User: The target is a MarR family winged helix-turn-helix transcriptional regulator from Gordonia, possibly just one domain of it.

Target sequence: MSKSVKPPHAAQLLGAALGELRASFPAEDWDGLRPSHFRILEVVERGGMRAVDLAAELGMTKQGAGQHVAYLTDRGFVRQQPDPDDRRARRVELTDRGAEFLGRLHRRLAAIESGWTRRVGREDYATFRRVLASIAAS

Starting nanobody: QVQLVESGGGLVQAGGSLRLSCAASGSTSDIYKLGWYRQAPGKQRDFLAVIIGRVTTLYADSVKGRFTISRDNAKNTAYLQMNSLKVEDTAVYYCAARLRSNLDKKYWGQGTQVTVSS

This is the structural model for those sequences.
């Protein structure tokens, strides 16, 4: 009996595209960082975030978020300071090194998207971005 | 469960600015998306801006460059800064949110009137 292969769900296709994004970054561009570290840097870019809020934002435990923050702190990408509104809370903020790294990453992301545009065409890529934005906005 | 209350609306001359506030209460730590919409009389409710989590923002083309959404978690409040207002921006402005625990339900505020006079 032959069986047809079910088409992939949209989540699997998105995962494949994300996999290509990750594969397009050479190890030196990641500076030893993992995708979760990149997400932390983006989240704190605009004025920082309380450590407890980071865990919720990343969908991980407080202990897991704390380990990533410690790793980034030790490497000079972020710093931890008392929150000005609650001195018992810790605020995670981007350093100059962290900001410089994000700038390189953003330029690399723009280059990857330009490559995707050439491969699929401007009209199809614009539609893809519009649909993604619509889902995110709704 | 979350409750949203908008404020900061009023009468403003064209070219002017207003900042709207959306005060949230209840399960505020569970808020995943928070956005602004508006509805002019006889029109459908239009999307304006959304903030997802804390950092990702998206804007309708009609307000891009003029309006800015932001969020202050310490105050459980979101803001819509509206600059270069036009008569066409006259509407009731609504805040809306979705919670991580139930993304299928959208919570709405009761709205605040913005009137832009020439």
């Amino acid at each position: 009996m032959s069986k047809s292969v079910k088409p992939p769900h949209a989540a699997q296709l998105l995962g494949a595209a994300l996999g290509e994004l990750r594969a397009s970054f050479p190890a030196e561009d990641w500076d030893g960082l993992r995708p979760s570290h990149f997400r932390i840097l983006e989240v704190v870019e605009r004025g920082g975030m309380r450590a407890v809020d980071l865990a919720a934002e990343l969908g991980m435990t407080k202990q897991g978020a704390g380990q990533h923050v410690a790793y980034l702190t030790d490497r000079g990408f972020v710093r931890q300071q008392p929150d000005p509104d609650d001195r018992r809370a810790r605020r995670v903020e981007l350093t100059d090194r962290g900001a410089e790294f994000l700038g390189r990453l953003h330029r690399r992301l723009a280059a990857i998207e330009s490559g995707w545009t050439r491969r699929v065409g401007r009209e199809d890529y614009a539609t893809f971005r519009r649909v993604l934005a619509s889902i995110a906005a709704s | 469960q979350v409750q949203l209350v908008e404020s900061g609306g009023g009468l403003v001359q064209a070219g002017g600015s207003l900042r709207l506030s959306c005060a949230a209460s209840g399960s505020t730590s569970d808020i995943y998306k928070l956005g602004w919409y508006r509805q002019a009389p006889g029109k459908q409710r239009d999307f304006l801006a959304v903030i997802i989590g804390r950092v990702t923002t998206l804007y309708a083309d009609s307000v891009k460059g003029r309006f800015t959404i932001s969020r202050d978690n310490a105050k459980n409040t979101a803001y819509l800064q509206m600059n270069s207002l036009k008569v066409e921006d006259t509407a009731v402005y609504y805040c809306a949110a979705r919670l991580r625990s139930n993304l299928d339900k959208k919570y709405w505020g009761q709205g605040t009137q913005v009137t832009v006079s020439s």

Where is the site?

Reply: It spans the target's helical residues E42, V43, R46, D53, A56, E57, A133, A136 and A137, plus G47, M49 and S138 in loops. Numbering is sequential along each chain, with no antibody scheme. All structures and binding outcomes here are predictions, not measurements. Each candidate is compared with the baseline, the best design so far.

User: Does V55T+R98P+R100Q improve predicted binding, or is it a liability?

Reply: It's a predicted liability. It makes CDR2 more polar and removes two positive charges from CDR3, but neither this candidate nor the start settles into a reliable pose, so contacts can't say why.

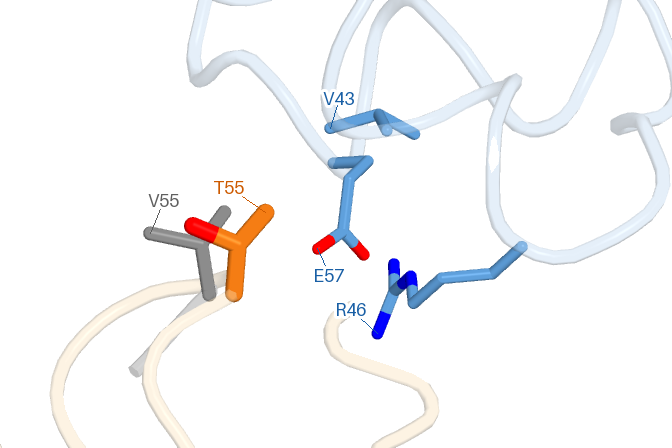
V55T near target V43, R46 and E57, with the old binder laid onto the new pose; in close-ups the old side chain is gray, the new one orange and target residues blue. Here and below, any dashes link polar atoms that lie close in one sampled model; a bond that most other predictions lack is treated as absent in the text.

User: Would the binder be expected to bind better or worse after R100Y?

Reply: Neither; predicted binding is similar. With arginine or tyrosine at this CDR3 position, the binder's placement is uncertain. The start remains the baseline.

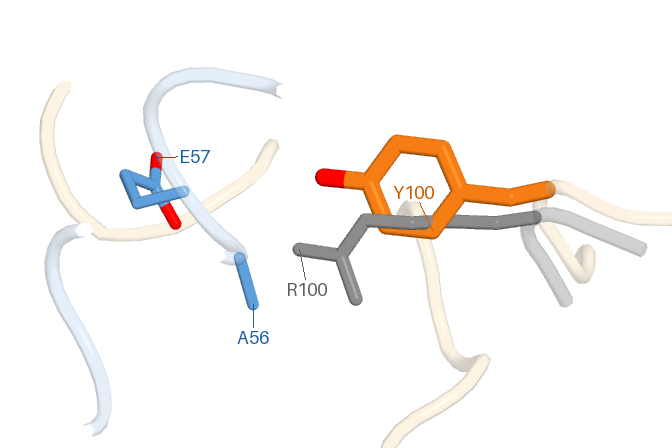
R100Y with target A56 and E57.

User: Is the S29F variant predicted to bind less well than the baseline?

Reply: No; better binding is expected. A pose now emerges, although F29 in CDR1 makes no consistent target contact. The ring might help shape the loop, but that is a guess. S29F is carried forward.

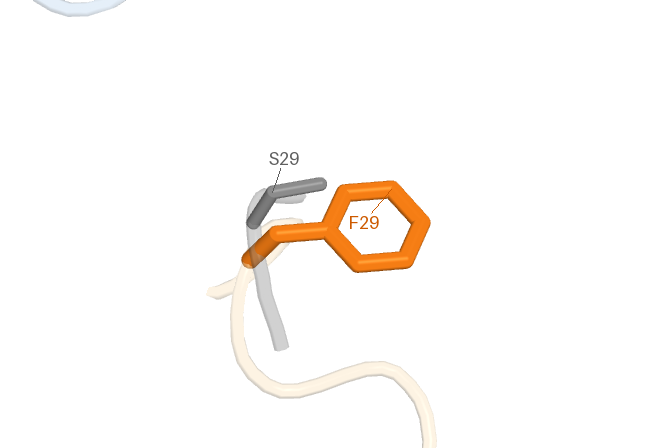
S29F, with no target residue close enough to be drawn.

User: Does G53R+V55Y+K106Y strengthen the binder's modelled hold?

Reply: No, predicted binding gets far weaker. In the baseline's CDR2, G53 grazes target E57, while V55 rests on target V43 and makes a backbone hydrogen bond to target R46. K106 in CDR3 skims target S138. The candidate has no dependable pose. Bulky residues may crowd CDR2, but no single mutation can be blamed.

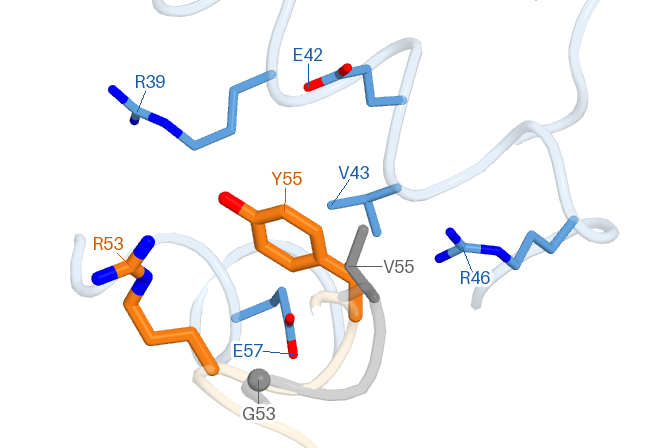
V55Y and G53R with target E42, V43, R46 and E57.

User: Is R54Y+V55I+T57M an improvement or a liability?

Reply: Neither; it's predicted to be neutral. In CDR2, R54 has a salt bridge with target E57. Y54 gives that up but still lies against E57, with backbone hydrogen bonds to it and target R46. I55 adds contact with target E42, and M57 leans on R46, which threonine only brushes. The gains may offset the lost charge pair. The baseline stays.

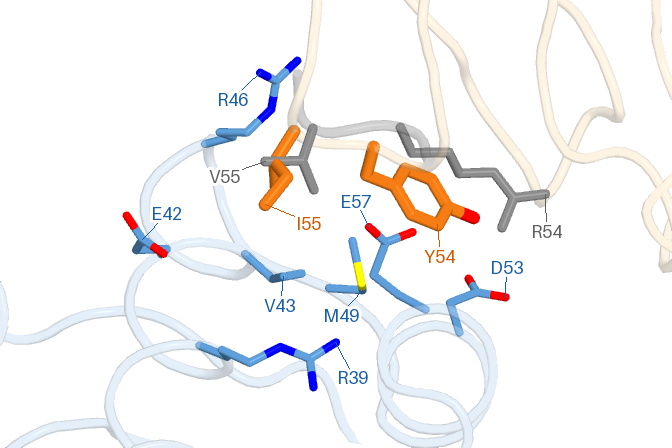
R54Y and V55I with target E42, V43, R46 and E57.

User: Is predicted binding better or worse after I52M?

Reply: Worse, by the prediction. I52 in CDR2 sits against target A136, and with methionine the pose becomes uncertain. A compact, branched side chain probably suits that small alanine better than a long, flexible one.

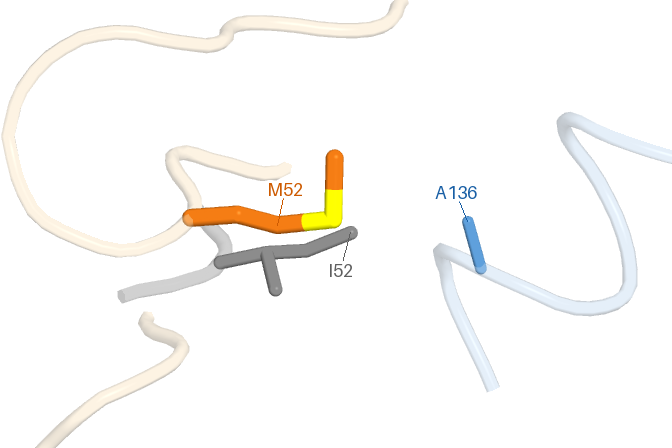
I52M with target A136.

User: Is T28I+R54Y+V55I expected to bind less well than the baseline?

Reply: No, comparable binding is predicted. Position 28 in CDR1 stays off the target, and I55 repeats valine's contacts. Y54 trades the salt bridge for contact with target M49 and a backbone hydrogen bond to target E57. Binder F29, K33 and N73 pick up contacts too, without a net gain, so nothing is kept.

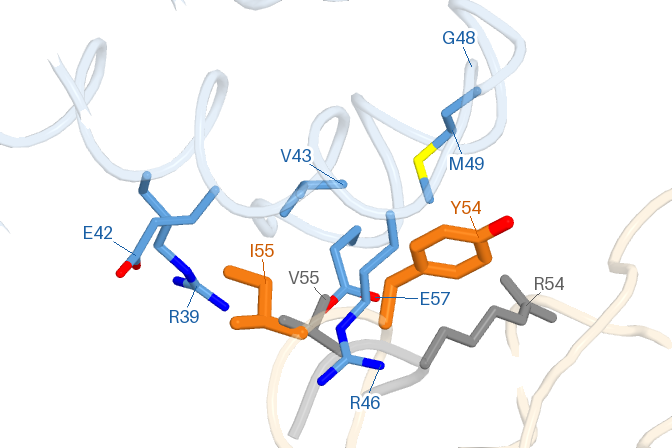
V55I and R54Y with target V43, R46, M49 and E57.

User: Does V55I+T56I+T57M strengthen the modelled hold?

Reply: Yes, it strengthens predicted binding. I55 loses the backbone hydrogen bond to target R46 but covers target E42 as well as V43. M57 lies along R46, and position 56 makes no lasting contact either way. Larger nonpolar residues plausibly suit the valine and the carbon stems of those charged residues, though the credit belongs to the set. This is the new baseline.

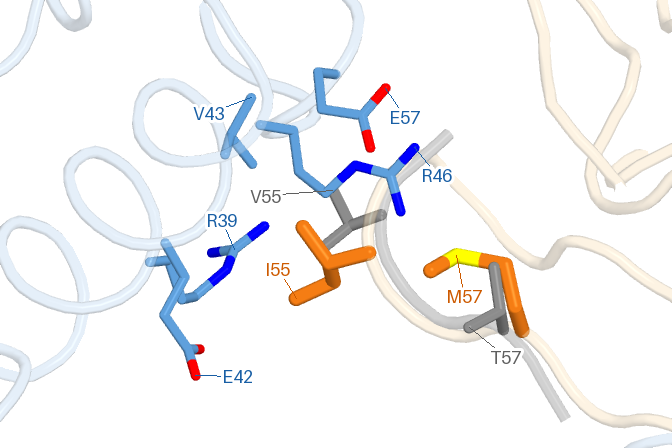
V55I and T57M with target E42, V43 and R46.

User: Does T28I+D30N+R54Y help, or is it a liability?

Reply: It greatly improves predicted binding. In this baseline R54 contacts target M49 and E57, with a backbone hydrogen bond to E57 but no salt bridge. Y54 keeps these, extends to target V43 and R46, and adds a backbone hydrogen bond to R46. Binder F29 now meets target M49 and D53, and framework R71 forms a salt bridge with E57, while binder L58 leaves target A136 and A137.

Positions 28 and 30 stay clear of the target. Since earlier candidates with R54Y are neutral, the surrounding sequence seems to matter. All three mutations enter the baseline.

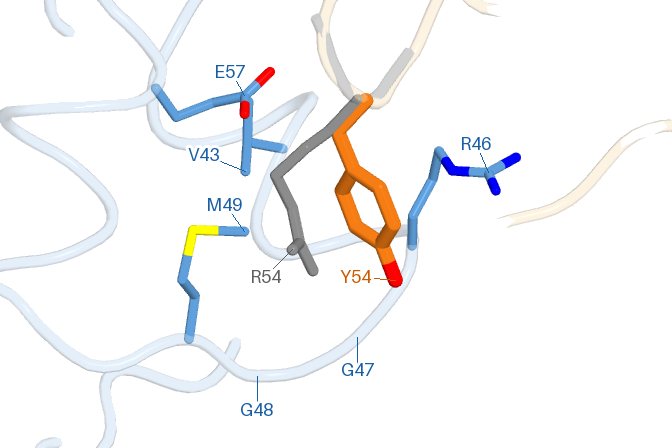
R54Y with target V43, R46, M49 and E57.

User: Would computed binding be better or worse after Y54K?

Reply: Far worse, the prediction says. Lysine keeps both backbone hydrogen bonds and touches target M49, but loses the ring's packing against target V43, R46 and E57. Binder F29 also slips from target M49 and D53 to A56. A thin, charged chain apparently can't replace the broad ring, even with a glutamate nearby.

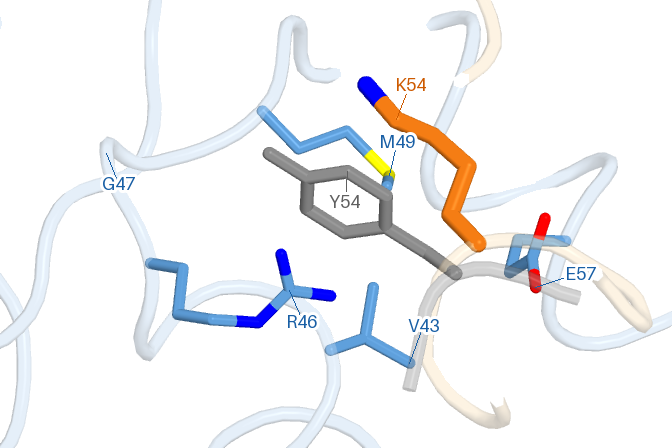
Y54K with target V43, R46, M49 and E57.

User: Would the F29S variant be expected to bind less well?

Reply: Yes, weaker binding is predicted. Serine loses phenylalanine's contacts with target M49 and D53. Binder Y54 also loses target V43 and its hydrogen bond to target R46, and binder R71 loses its salt bridge. The CDR1 ring seems to help seat the neighbouring interface.

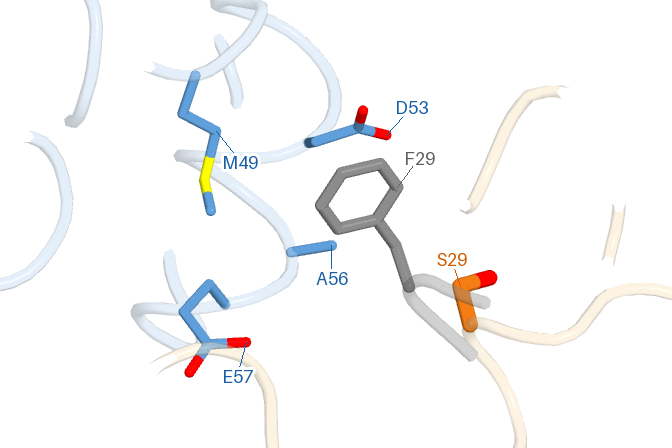
F29S with target M49 and D53.

User: Does K106N strengthen the modelled hold?

Reply: No, predicted binding stays roughly where it is. Lysine only skims target S138, and asparagine has no regular partner. Binder L58 gains target A137 while Y54 loses target V43. Position 106 looks peripheral, and the baseline is unchanged.

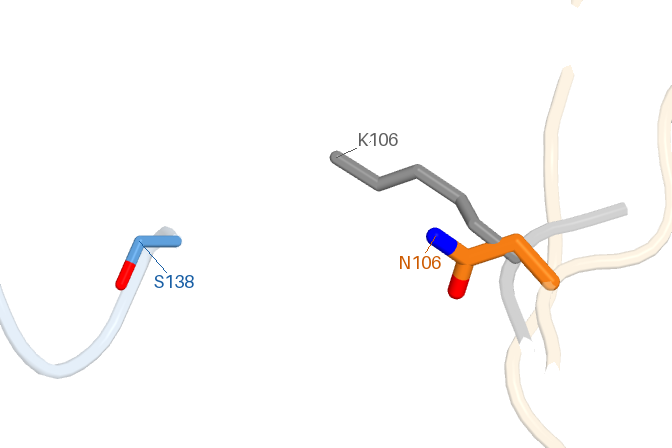
K106N with target S138.

User: Is I51R+I52L+Y54V an improvement or a liability?

Reply: It's a large predicted liability. In CDR2, I51 only brushes target R46, whereas R51 forms a salt bridge with target E57. L52 keeps the contact with target A136. But V54, though touching target V43, E57 and L58, loses R46, M49 and both backbone hydrogen bonds. Binder I55 and M57 also leave target V43 and R46, respectively. The new salt bridge and new hydrogen bonds from binder K33 and Y37 apparently don't compensate.

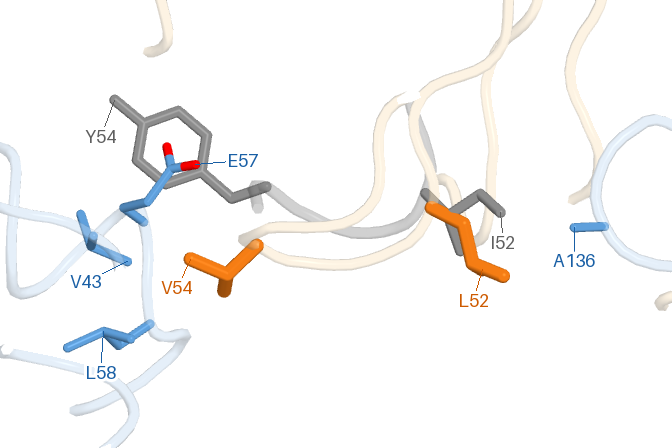
Y54V and I52L with target V43, E57, L58 and A136, the old binder laid onto the new pose.

User: Would the binder do better or worse after I51Y+Y54H+R100F?

Reply: Far worse, as modelled, with no reliable pose. Baseline R100 lies against target E57, forms a salt bridge with it and hydrogen-bonds to its backbone; phenylalanine can supply neither polar interaction. Histidine is smaller than the tyrosine at 54, and Y51 adds bulk near target R46. Any of these could contribute.

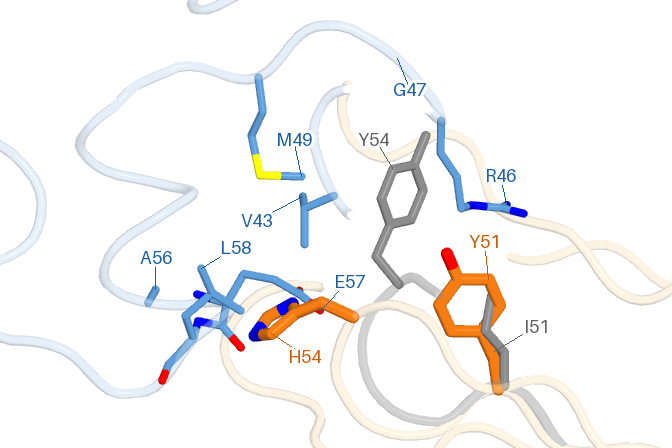
Y54H and I51Y with target V43, R46, M49 and E57, the variant laid onto the earlier design's pose.

User: Is V50Y+G53N+Y54S predicted to bind less well?

Reply: Yes, much weaker binding is predicted, and the placement is again uncertain. V50 in CDR2 fits against target A137 and G53 lies close to target E57, so larger residues may not fit, while serine removes the ring at 54. These effects can't be separated.

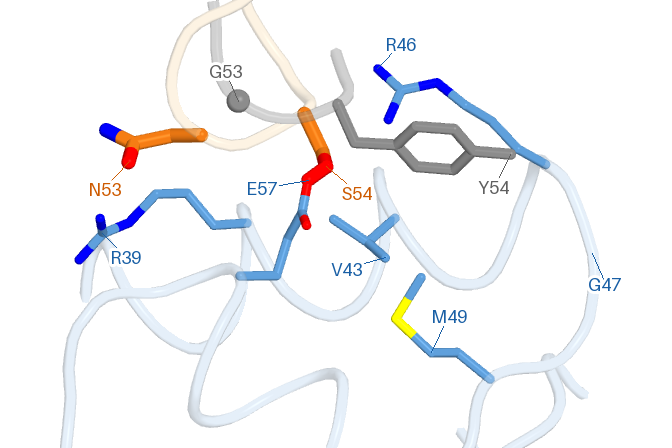
Y54S and G53N with target V43, R46, M49 and E57.

User: Does Y54R strengthen the modelled hold?

Reply: No, predicted binding gets weaker. Arginine lies against target R46 and M49, hydrogen-bonds to the backbone of target G47 and keeps the backbone bond to target E57, but loses packing on V43 and E57. Binder R71 loses its salt bridge, and R100 loses some of its contacts with E57. The drop is smaller than with lysine, perhaps because arginine's flat tip partly mimics a ring. This reversal isolates tyrosine's benefit in this baseline.

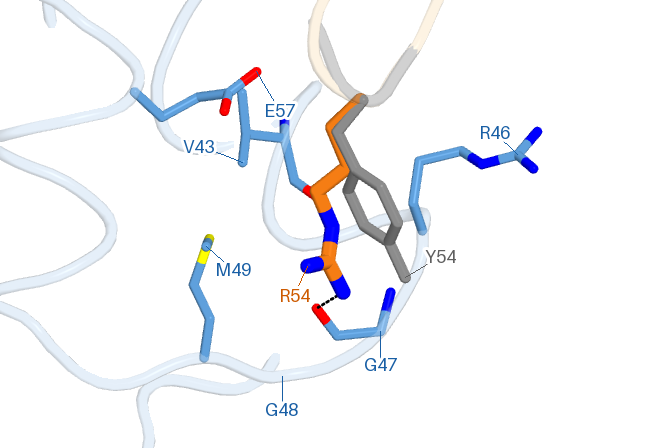
Y54R with target V43, R46, G47, M49 and E57.

User: Does F29L+Y54V+R98W improve predicted binding, or is it a liability?

Reply: It's predicted to be a major liability. L29 keeps target D53 but exchanges M49 for A56. W98 in CDR3 only grazes target A137 and S138, much as arginine grazes S138. V54 retains all of tyrosine's partners, so these alone don't explain the drop. Smaller side chains may cover them less fully, and binder R71 and R100 again lose contacts with target E57.

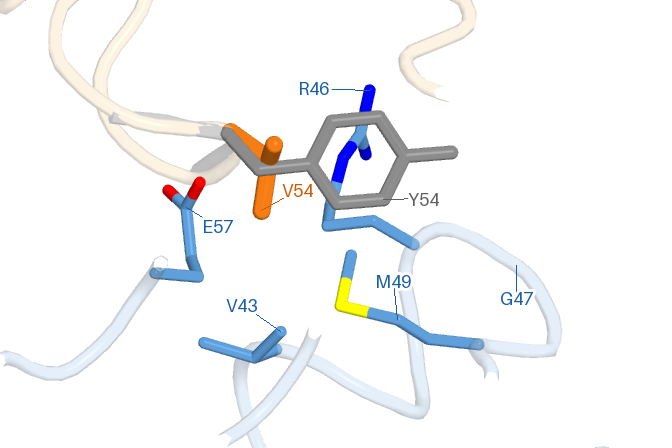
Y54V with target V43, R46, M49 and E57.

User: Which design is best overall?

Reply: The one carrying T28I+S29F+D30N+R54Y+V55I+T56I+T57M. It is predicted to bind far better than the start, with a moderately confident interface.

Final sequence: QVQLVESGGGLVQAGGSLRLSCAASGSIFNIYKLGWYRQAPGKQRDFLAVIIGYIIMLYADSVKGRFTISRDNAKNTAYLQMNSLKVEDTAVYYCAARLRSNLDKKYWGQGTQVTVSS

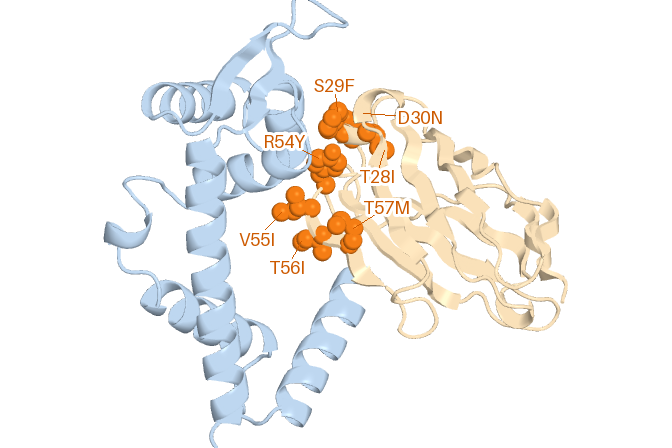
The final complex, target pale blue and binder pale orange, with side chains that differ from the start as orange spheres.

User: What does this target want from a binder?

Reply: The predictions favor aromatic rings at binder positions 54 and 29: tyrosine across target V43, R46, M49 and E57, and phenylalanine against M49 and D53. Single substitutions support both. Nonpolar I55 and M57 cover the target's E42, V43 and R46 patch, though they are only tested in combinations. Binder R71 and R100 supply positive charge to target E57.

Near the target's C-terminus, the modelled interface uses hydrophobic binder residues against alanines: F47 and V50 on A137, I52 on A136 and L58 on A133. Binder K33 hydrogen-bonds to the backbone of target A136 and S138.

The predictions argue against lysine or arginine at 54 in this final design, serine at 29 and methionine at 52. Combinations that shrink Y54 or enlarge G53 also fare badly, though there the blame is shared.